# Mutating a helical minibinder against sigma-70

The starting design was an 86-residue, three-helix minibinder set against RNA polymerase subunit sigma-70 from Bacteroidota, possibly just one domain of that protein. All structures and binding effects described here are model predictions, not experimental findings.

Target sequence: MHSKKKFIQYIKENEGIIYKTSRIYSNNTEDQKDVYQEIVYQLWKSYPSFKSNSKISTWMYRVALNTAISYLKKEKRKGTRVSIDNFLLNKIDQVDAVMEERITLLYAHIKKLSIVEKGIILLHLEGKNYDEIAAITGFTNTNIGTRLGRIKQKLKSQIKK

Starting design: QKMSKKSMEKKLKKIQNDFEEYLKNGIESENAASKLFYQFLEVDDLLDEVIKYGRETGEDADDLISKVEALRQRMRILLRFFMGIQ

Backbone model:
């Protein structure tokens, strides 16, 4: 649980969470790299305190969203970066121009949502059920259902315009 | 507005046909990911409607739920590919 090797493995196995969160909560590629690195730093900082009585993915989503929301609300960075293999950072740079254009249009719709709505739709798209989203975000199961309904209608309207 | 089981089955077939047409012709367009996202939101809403129908009427909707969920999962896999690293 404590080893640096195990931590790096968790990051590699869950890079999609970190990537998608950093993409949604940033305004450009430079900001995305900063958000990504800040998420990894916060995960590393809190890793010794992580208890195996909860799912690793739930913990990672909670840290990633809290970090990304905080970054979006104020300064780019809060602290010293942890030196981690550049492999993870290079993944962001590998997206080719044609694929990037299509991805950018998709993310643009999500980025128009409010800061809370971004997180809720991201978790839904990642396959989290209402109870899991509620546990991560702090809302009730019923409130998540109502919010998701409204979010989906907003997105459908945006895409049809 | 309350939908009948027959109406929901018709909507599923339309979404299925639109998705198959998308797979044949739409993947190469610049807005391909957004089109898929819209279709996913449509099938996701339909799933909610079918589950609600079964709950409220007490009628057996399990087969329809299974079909809608299968289509939703196919769309979700492709949508996640567009959203980034897997």
């Amino acid at each position: 649980m404590h080893s640096k090797k195990k931590f790096i493995q968790y990051i590699k196995e869950n890079e999609g969470i970190i990537y998608k969160t950093s993409r949604i909560y940033s305004n450009n590629t430079e900001d995305q790299k900063d958000v990504y690195q800040e998420i990894v730093y916060q995960l590393w900082k809190s890793y010794p305190s992580f208890k195996s009585n909860s799912k690793i993915s739930t913990w990672m989503y909670r840290v990633a969203l809290n970090t990304a929301i905080s970054y979006l609300k104020k300064e780019k960075r809060k602290g010293t970066r942890v030196s981690i293999d550049n492999f993870l950072l290079n993944k962001i740079d590998q997206v080719d121009a044609v694929m990037e254009e299509r991805i950018t249009l998709l993310y643009a719709h999500i980025k128009k949502l409010s800061i809370v709505e971004k997180g809720i739709i991201l978790l839904h798209l990642e396959g989290k059920n209402y109870d899991e989203i509620a546990a991560i975000t702090g809302f009730t199961n019923t409130n998540i259902g109502t919010r998701l309904g409204r979010i989906k209608q907003k997105l459908k309207s945006q895409i049809k315009k | 507005q309350k939908m009948s089981k027959k109406s929901m089955e018709k909507k599923l077939k339309k979404i299925q046909n639109d998705f198959e047409e998308y797979l044949k012709n739409g993947i190469e367009s610049e807005n391909a990911a957004s089109k898929l996202f819209y279709q996913f939101l449509e099938v996701d809403d339909l799933l909610d409607e079918v589950i609600k129908y079964g709950r409220e009427t007490g009628e057996d909707a399990d087969d329809l739920i299974s079909k809608v969920e299968a289509l939703r999962q196919r769309m979700r896999i492709l949508l996640r590919f567009f959203m980034g690293i897997q």

The binder met the target mainly through its second and third helices. On helix 2, F37 lay against a hydrophobic patch formed by the target's L106, I110, L125, L155 and I159, with Y38, F40 and L41 packing nearby. The binder's E42, D45 and D48 formed salt bridges with the target's K152 or K156, while D44 engaged both K152 and H124.

On helix 3, R76 hydrogen-bonded to the target's backbone at L125 and E126, R80 paired with the target's E126, and M83 lay among the target's K20, L106, Y107 and L125. Near the end of helix 1, the binder's E28 reached the target's R102, and the loop residue E30 sat close to the target's E101.

Each new design was made from the running best and compared with it, beginning with this one.

## N31S and E42D

With N31S and E42D, predicted affinity went down. Loop position 31 only grazed the target's L105, whether it held asparagine or serine. On helix 2, the shorter D42 kept the salt bridge to the target's K156 but no longer packed against that lysine. The binder's I85 picked up contact with the target's G16, while R76 lost its hydrogen bond to the target's E126 backbone.

Reduced packing may have contributed, but the two mutations could not be separated. The starting design remained the running best.

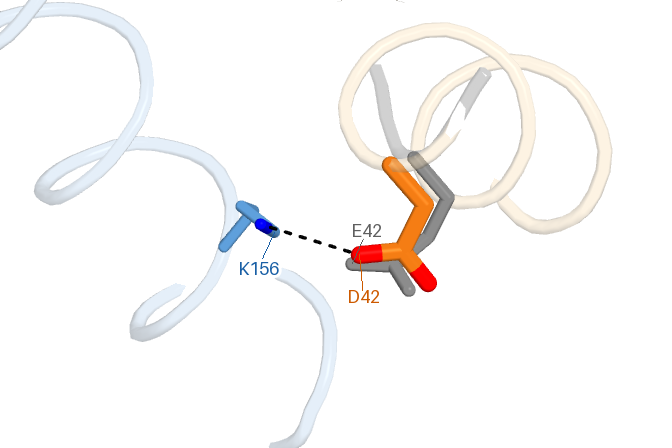
E42D beside the target's K156, with the old side chain in gray, the new one in orange and target residues in blue. Only one of the repeated predictions is pictured each time, with dashes for its possible hydrogen bonds; the text goes by what most predictions agree on, which may be fewer bonds.

## D45Q

The predicted binding outlook for D45Q was strongly negative. On helix 2, D45 had formed salt bridges with the target's K152 and K156 and a hydrogen bond with Q153. Glutamine packed on K152 and hydrogen-bonded to K156, but a neutral amide cannot form a salt bridge. The binder's Y38, E42 and R76 also lost contacts.

The likely lesson was that a site between lysines needs negative charge, and polarity alone does not replace it. The mutation was dropped.

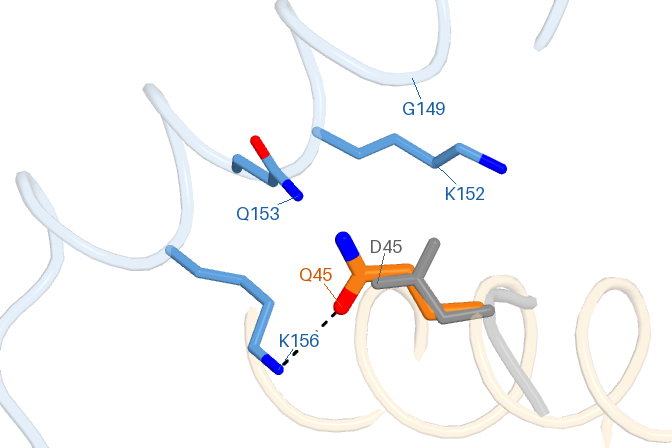
D45Q among the target's K152, Q153 and K156.

## D44Q and D45Q

Combining D44Q with D45Q was predicted to be highly unfavorable. The model could no longer place the binder on the target with confidence, so there were no new contacts to read. The pair removed neighboring negative charges from helix 2, including the carboxylate that had linked the target's H124 and K152.

D45Q had already been costly alone, so this design could not establish how much D44 mattered. Both aspartates stayed.

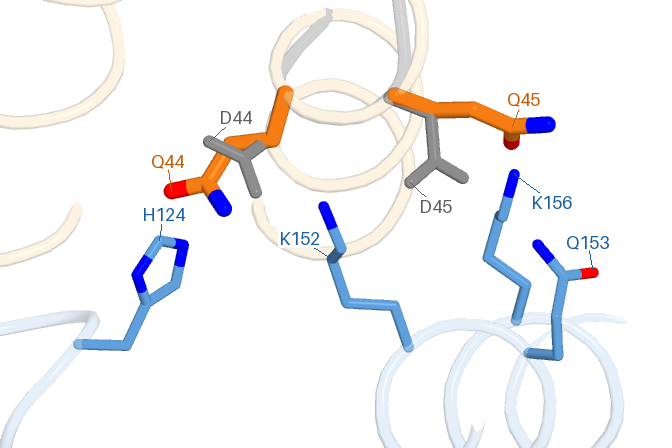
D44Q and D45Q overlaid on the earlier pose, near the target's H124, K152, Q153 and K156.

## R76D

R76D sent computed affinity sharply down. The arginine on helix 3 had hydrogen-bonded to the target's backbone at L125 and E126; with aspartate, no reliable binding pose emerged.

Aspartate is short and ordinarily cannot donate a hydrogen bond to a backbone carbonyl. It would also bring negative charge toward the target's E126, and either feature could explain the result. The running best kept R76.

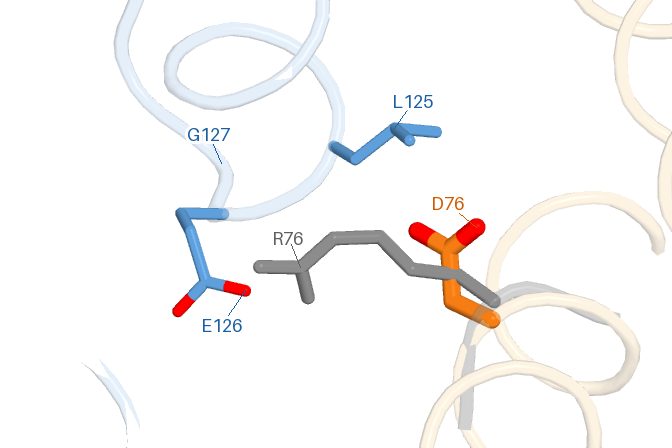
R76D overlaid on the earlier pose, beside the target's L125, E126 and G127.

## A33L and L41M

For A33L with L41M, the modelled outlook was negative. Both sit on helix 2. A33 had packed on the target's L106, and leucine also reached R102 and I103. M41 touched the same target residues as L41 had: K152, L155 and K156.

The binder gained further packing through I27, E30 and F37, but lost the salt bridge from D48 to the target's K152 and the bond from R76 to the target's E126 backbone. The added bulk may have shifted the binder at the expense of these polar contacts. Neither mutation was kept.

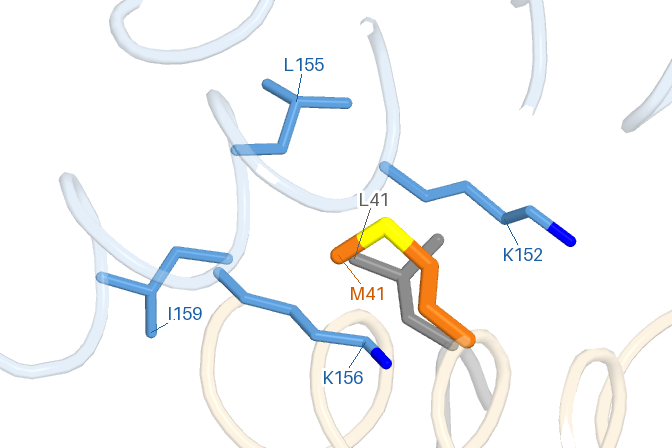
L41M against the target's K152, L155, K156 and I159.

## D44Y and R80H

D44Y with R80H was computed to be very unfavorable. The complex had no dependable pose. Tyrosine put a bulky, neutral ring where helix 2 had met the target's H124 and K152. On helix 3, the shorter and mostly neutral histidine replaced an arginine that paired with the target's E126, though it also lay near the like-charged K20.

Losing either salt bridge could have been responsible, and the running best was unchanged.

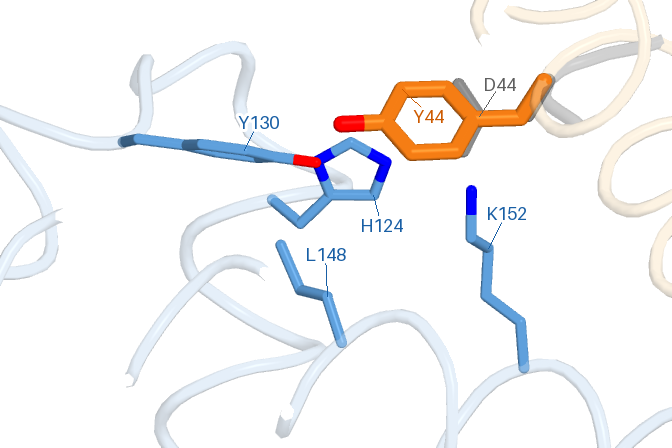
D44Y overlaid on the earlier pose, among the target's H124, Y130, L148 and K152.

## I27F

With I27F, predicted affinity stayed about flat. I27, on helix 1, had only brushed the target's R102, and phenylalanine made no consistent contact with the target. A larger hydrophobic group presumably offered little without a surface to bury against. It was not carried forward.

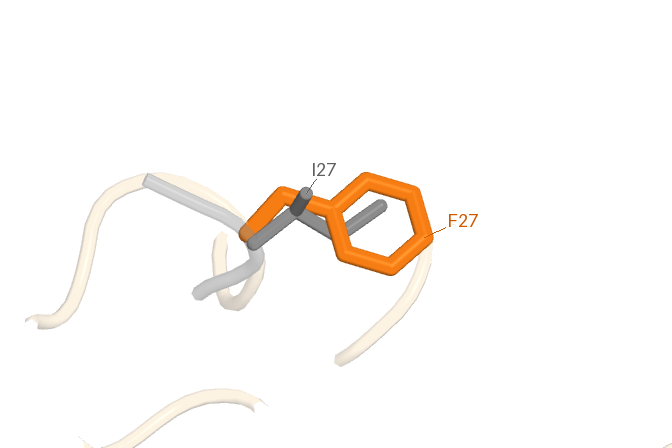
I27F, with no target residue close enough to be drawn.

## S34L and R76K

The predicted outlook for S34L with R76K was strongly negative. No trustworthy pose was found. S34, on helix 2, had sat just at the edge of contact with the target's L105, L106, H109 and I159, so leucine may have crowded that space. Lysine preserved the charge at position 76, but its single amino group might not reproduce arginine's hydrogen-bonding geometry.

The design did not distinguish these explanations, and both mutations were discarded.

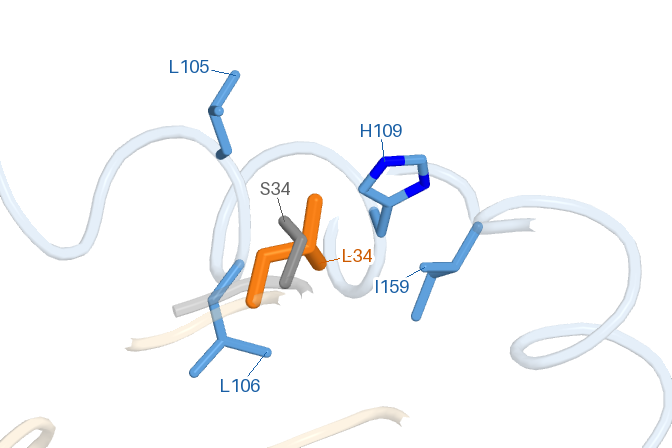
S34L near the target's L105, L106, H109 and I159.

## R76L

R76L was predicted to be unfavorable, though less so than R76D. Leucine packed on the target's L125 in place of arginine's hydrogen bonds to the backbone. The binder's R80 gained packing on the target's E126, while Y38 lost contact with the target's K160.

Hydrophobic contact apparently did not make up for the missing hydrogen-bond donor. The starting design was still the running best.

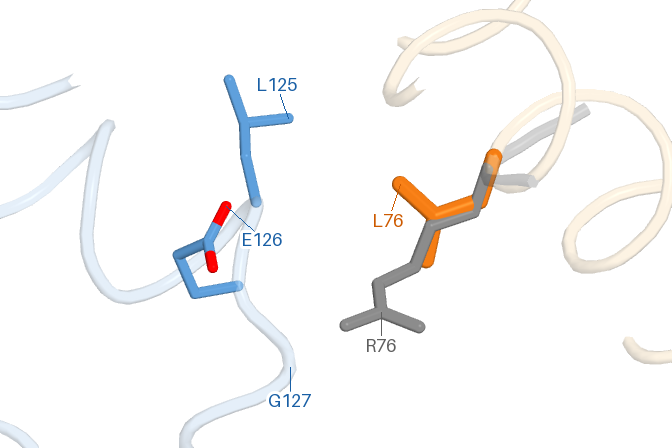
R76L beside the target's L125, E126 and G127.

## E30R

With E30R, computed affinity went up. In the loop before helix 2, E30 had placed a negative charge near the target's negative E101. Arginine packed against that glutamate and formed a salt bridge with it. The binder's A33 also gained packing on the target's R102, as did D44 on H124.

As the only mutation, E30R earned the credit, most plausibly for turning repulsion into attraction. This design became the running best.

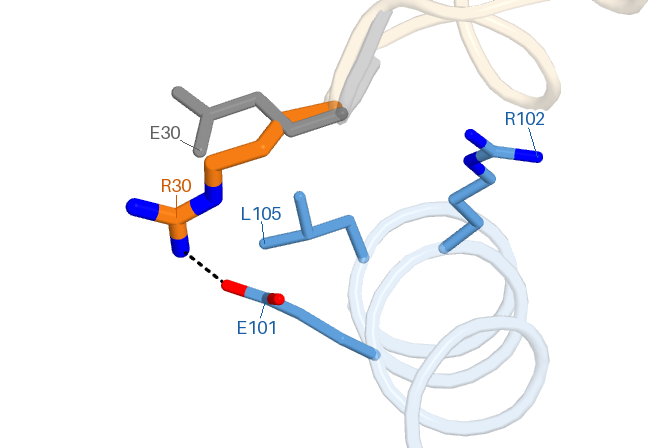
E30R near the target's E101, R102 and L105.

## L79V and I85R

The modelled outlook for L79V with I85R was positive. On helix 3, the smaller valine gave up leucine's packing on the target's L106, only skimming L106 and L125. In the binder's tail, I85 had packed on the target's G16 and Y19 in the running best; arginine kept the Y19 contact and added a salt bridge to E15. The binder's R76 lost its bond to the target's E126 backbone.

The new charge pair was an appealing explanation, but neither mutation was tested alone. Both joined E30R in the running best.

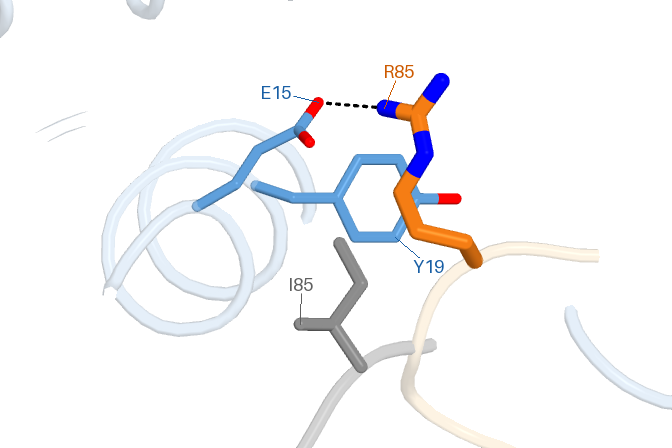
I85R by the target's E15 and Y19, with the old binder overlaid on the new pose.

## E28K and A33S

E28K with A33S was predicted to be favorable. In the running best, E28 on helix 1 made only marginal contact with the target's R102, whereas K28 formed a backbone hydrogen bond to it. That bond did not itself require lysine. On helix 2, S33 gave up alanine's contact with the target's L106, kept packing on R102 and added a hydrogen bond to its backbone.

The binder's S34 now packed on the target's L105 and H109, and F37 also reached H109. Meanwhile, I27 lost a backbone hydrogen bond to the target's R102, and R30 lost its packing on E101. A small hydroxyl group may have helped this end of helix 2 settle, although the credit belonged to the pair. Both mutations were carried forward.

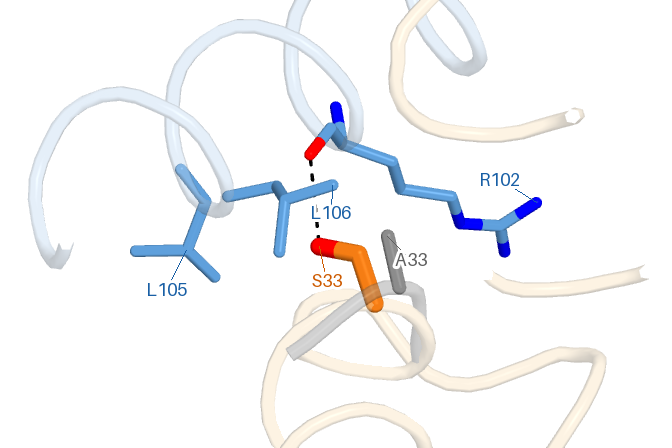
A33S beside the target's R102, L105 and L106.

## M83K and Q86V

With M83K and Q86V, predicted affinity fell steeply. The model could not settle on a pose. M83, on helix 3, had been tucked among the target's K20, L106, Y107 and L125, whereas the terminal Q86 had scarcely reached G16 and K20.

Placing a positive charge in a largely hydrophobic site beside another lysine seemed the likelier problem, though it was not isolated. The running best stood.

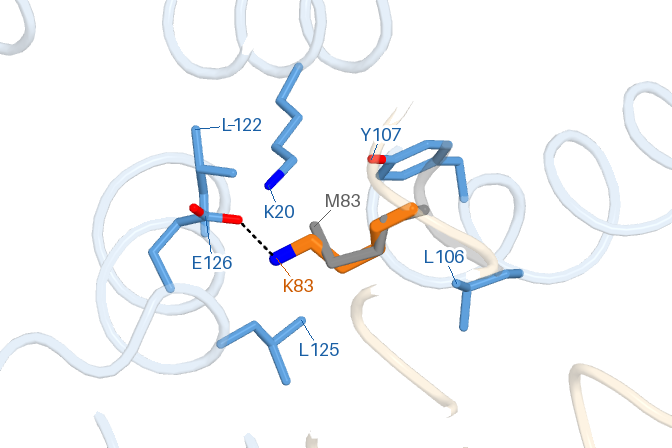
M83K among the target's K20, L106, Y107, L122, L125 and E126.

## D44L and V79L

The computed outlook for D44L with V79L was strongly negative. Again, no reliable pose emerged. Leucine at position 44 could supply neither the hydrogen bond to the target's H124 nor the salt bridge to K152.

V79L merely restored a helix 3 residue that had packed on the target's L106 in earlier designs, so suspicion fell mainly on D44L. Neither was retained.

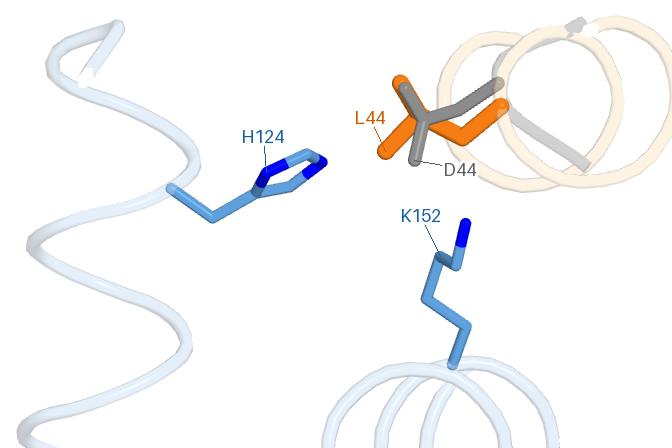
D44L overlaid on the earlier pose, near the target's H124 and K152.

## E42L and R76Q

E42L with R76Q had essentially no predicted effect on binding. On helix 2, leucine lost the salt bridge and most of the contact with the target's K156. On helix 3, glutamine preserved the hydrogen bond to the target's L125 backbone.

Unless opposing effects cancelled, neither charge was essential in this design, and a well-placed hydrogen-bond donor was enough at position 76. The running best was kept.

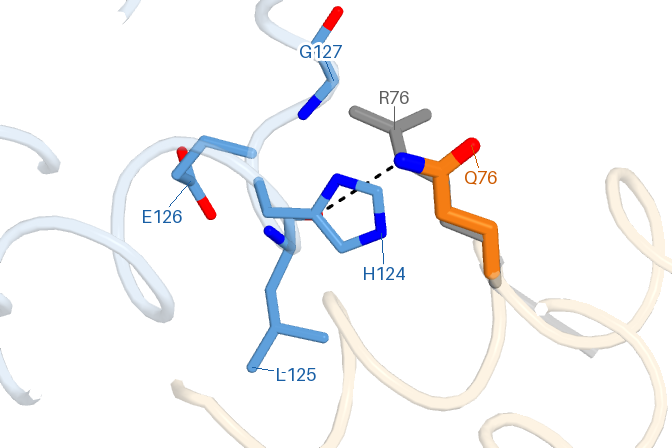
R76Q beside the target's H124, L125, E126 and G127.

## The final design and the target's preferences

The best design overall carried E28K, E30R, A33S, L79V and I85R. It had a confidently modelled interface and was predicted to bind far better than the start.

Final design: QKMSKKSMEKKLKKIQNDFEEYLKNGIKSRNASSKLFYQFLEVDDLLDEVIKYGRETGEDADDLISKVEALRQRMRILVRFFMGRQ

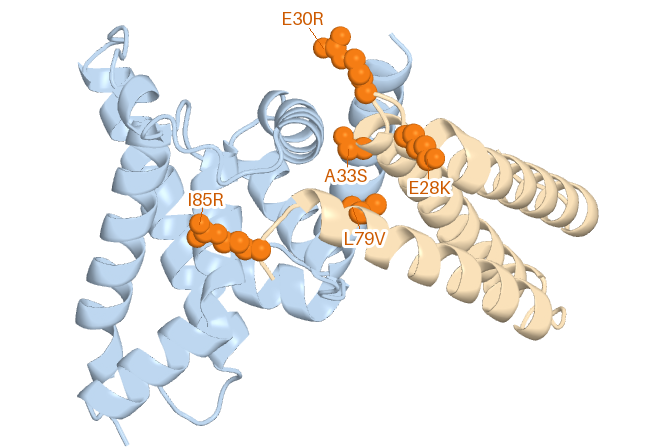
The final complex, with the target in pale blue, the binder in pale orange and side chains that differ from the start as orange spheres.

The predictions favored a hydrophobic center bordered by matched charges. The binder's F37, Y38, F40, L41 and M83 supplied the central packing, although the first three were never mutated. Beside them, the target's K152 and K156 called for acidic residues, most clearly D45 and probably D44, with D48 in support. E42 appeared more dispensable.

Position 76 seemed to need a donor able to reach the target's L125 backbone: arginine served, as did glutamine alongside E42L. At the edges, the predictions favored arginine at 30 facing the target's E101 and, within paired mutations, arginine at 85 facing E15 and serine at 33 against R102.

They argued against neutralizing D45 and against aspartate or leucine at 76. With less certainty, because those mutations came in pairs, they also argued against replacing D44, adding bulk at 33 or 34, and burying a charge at 83.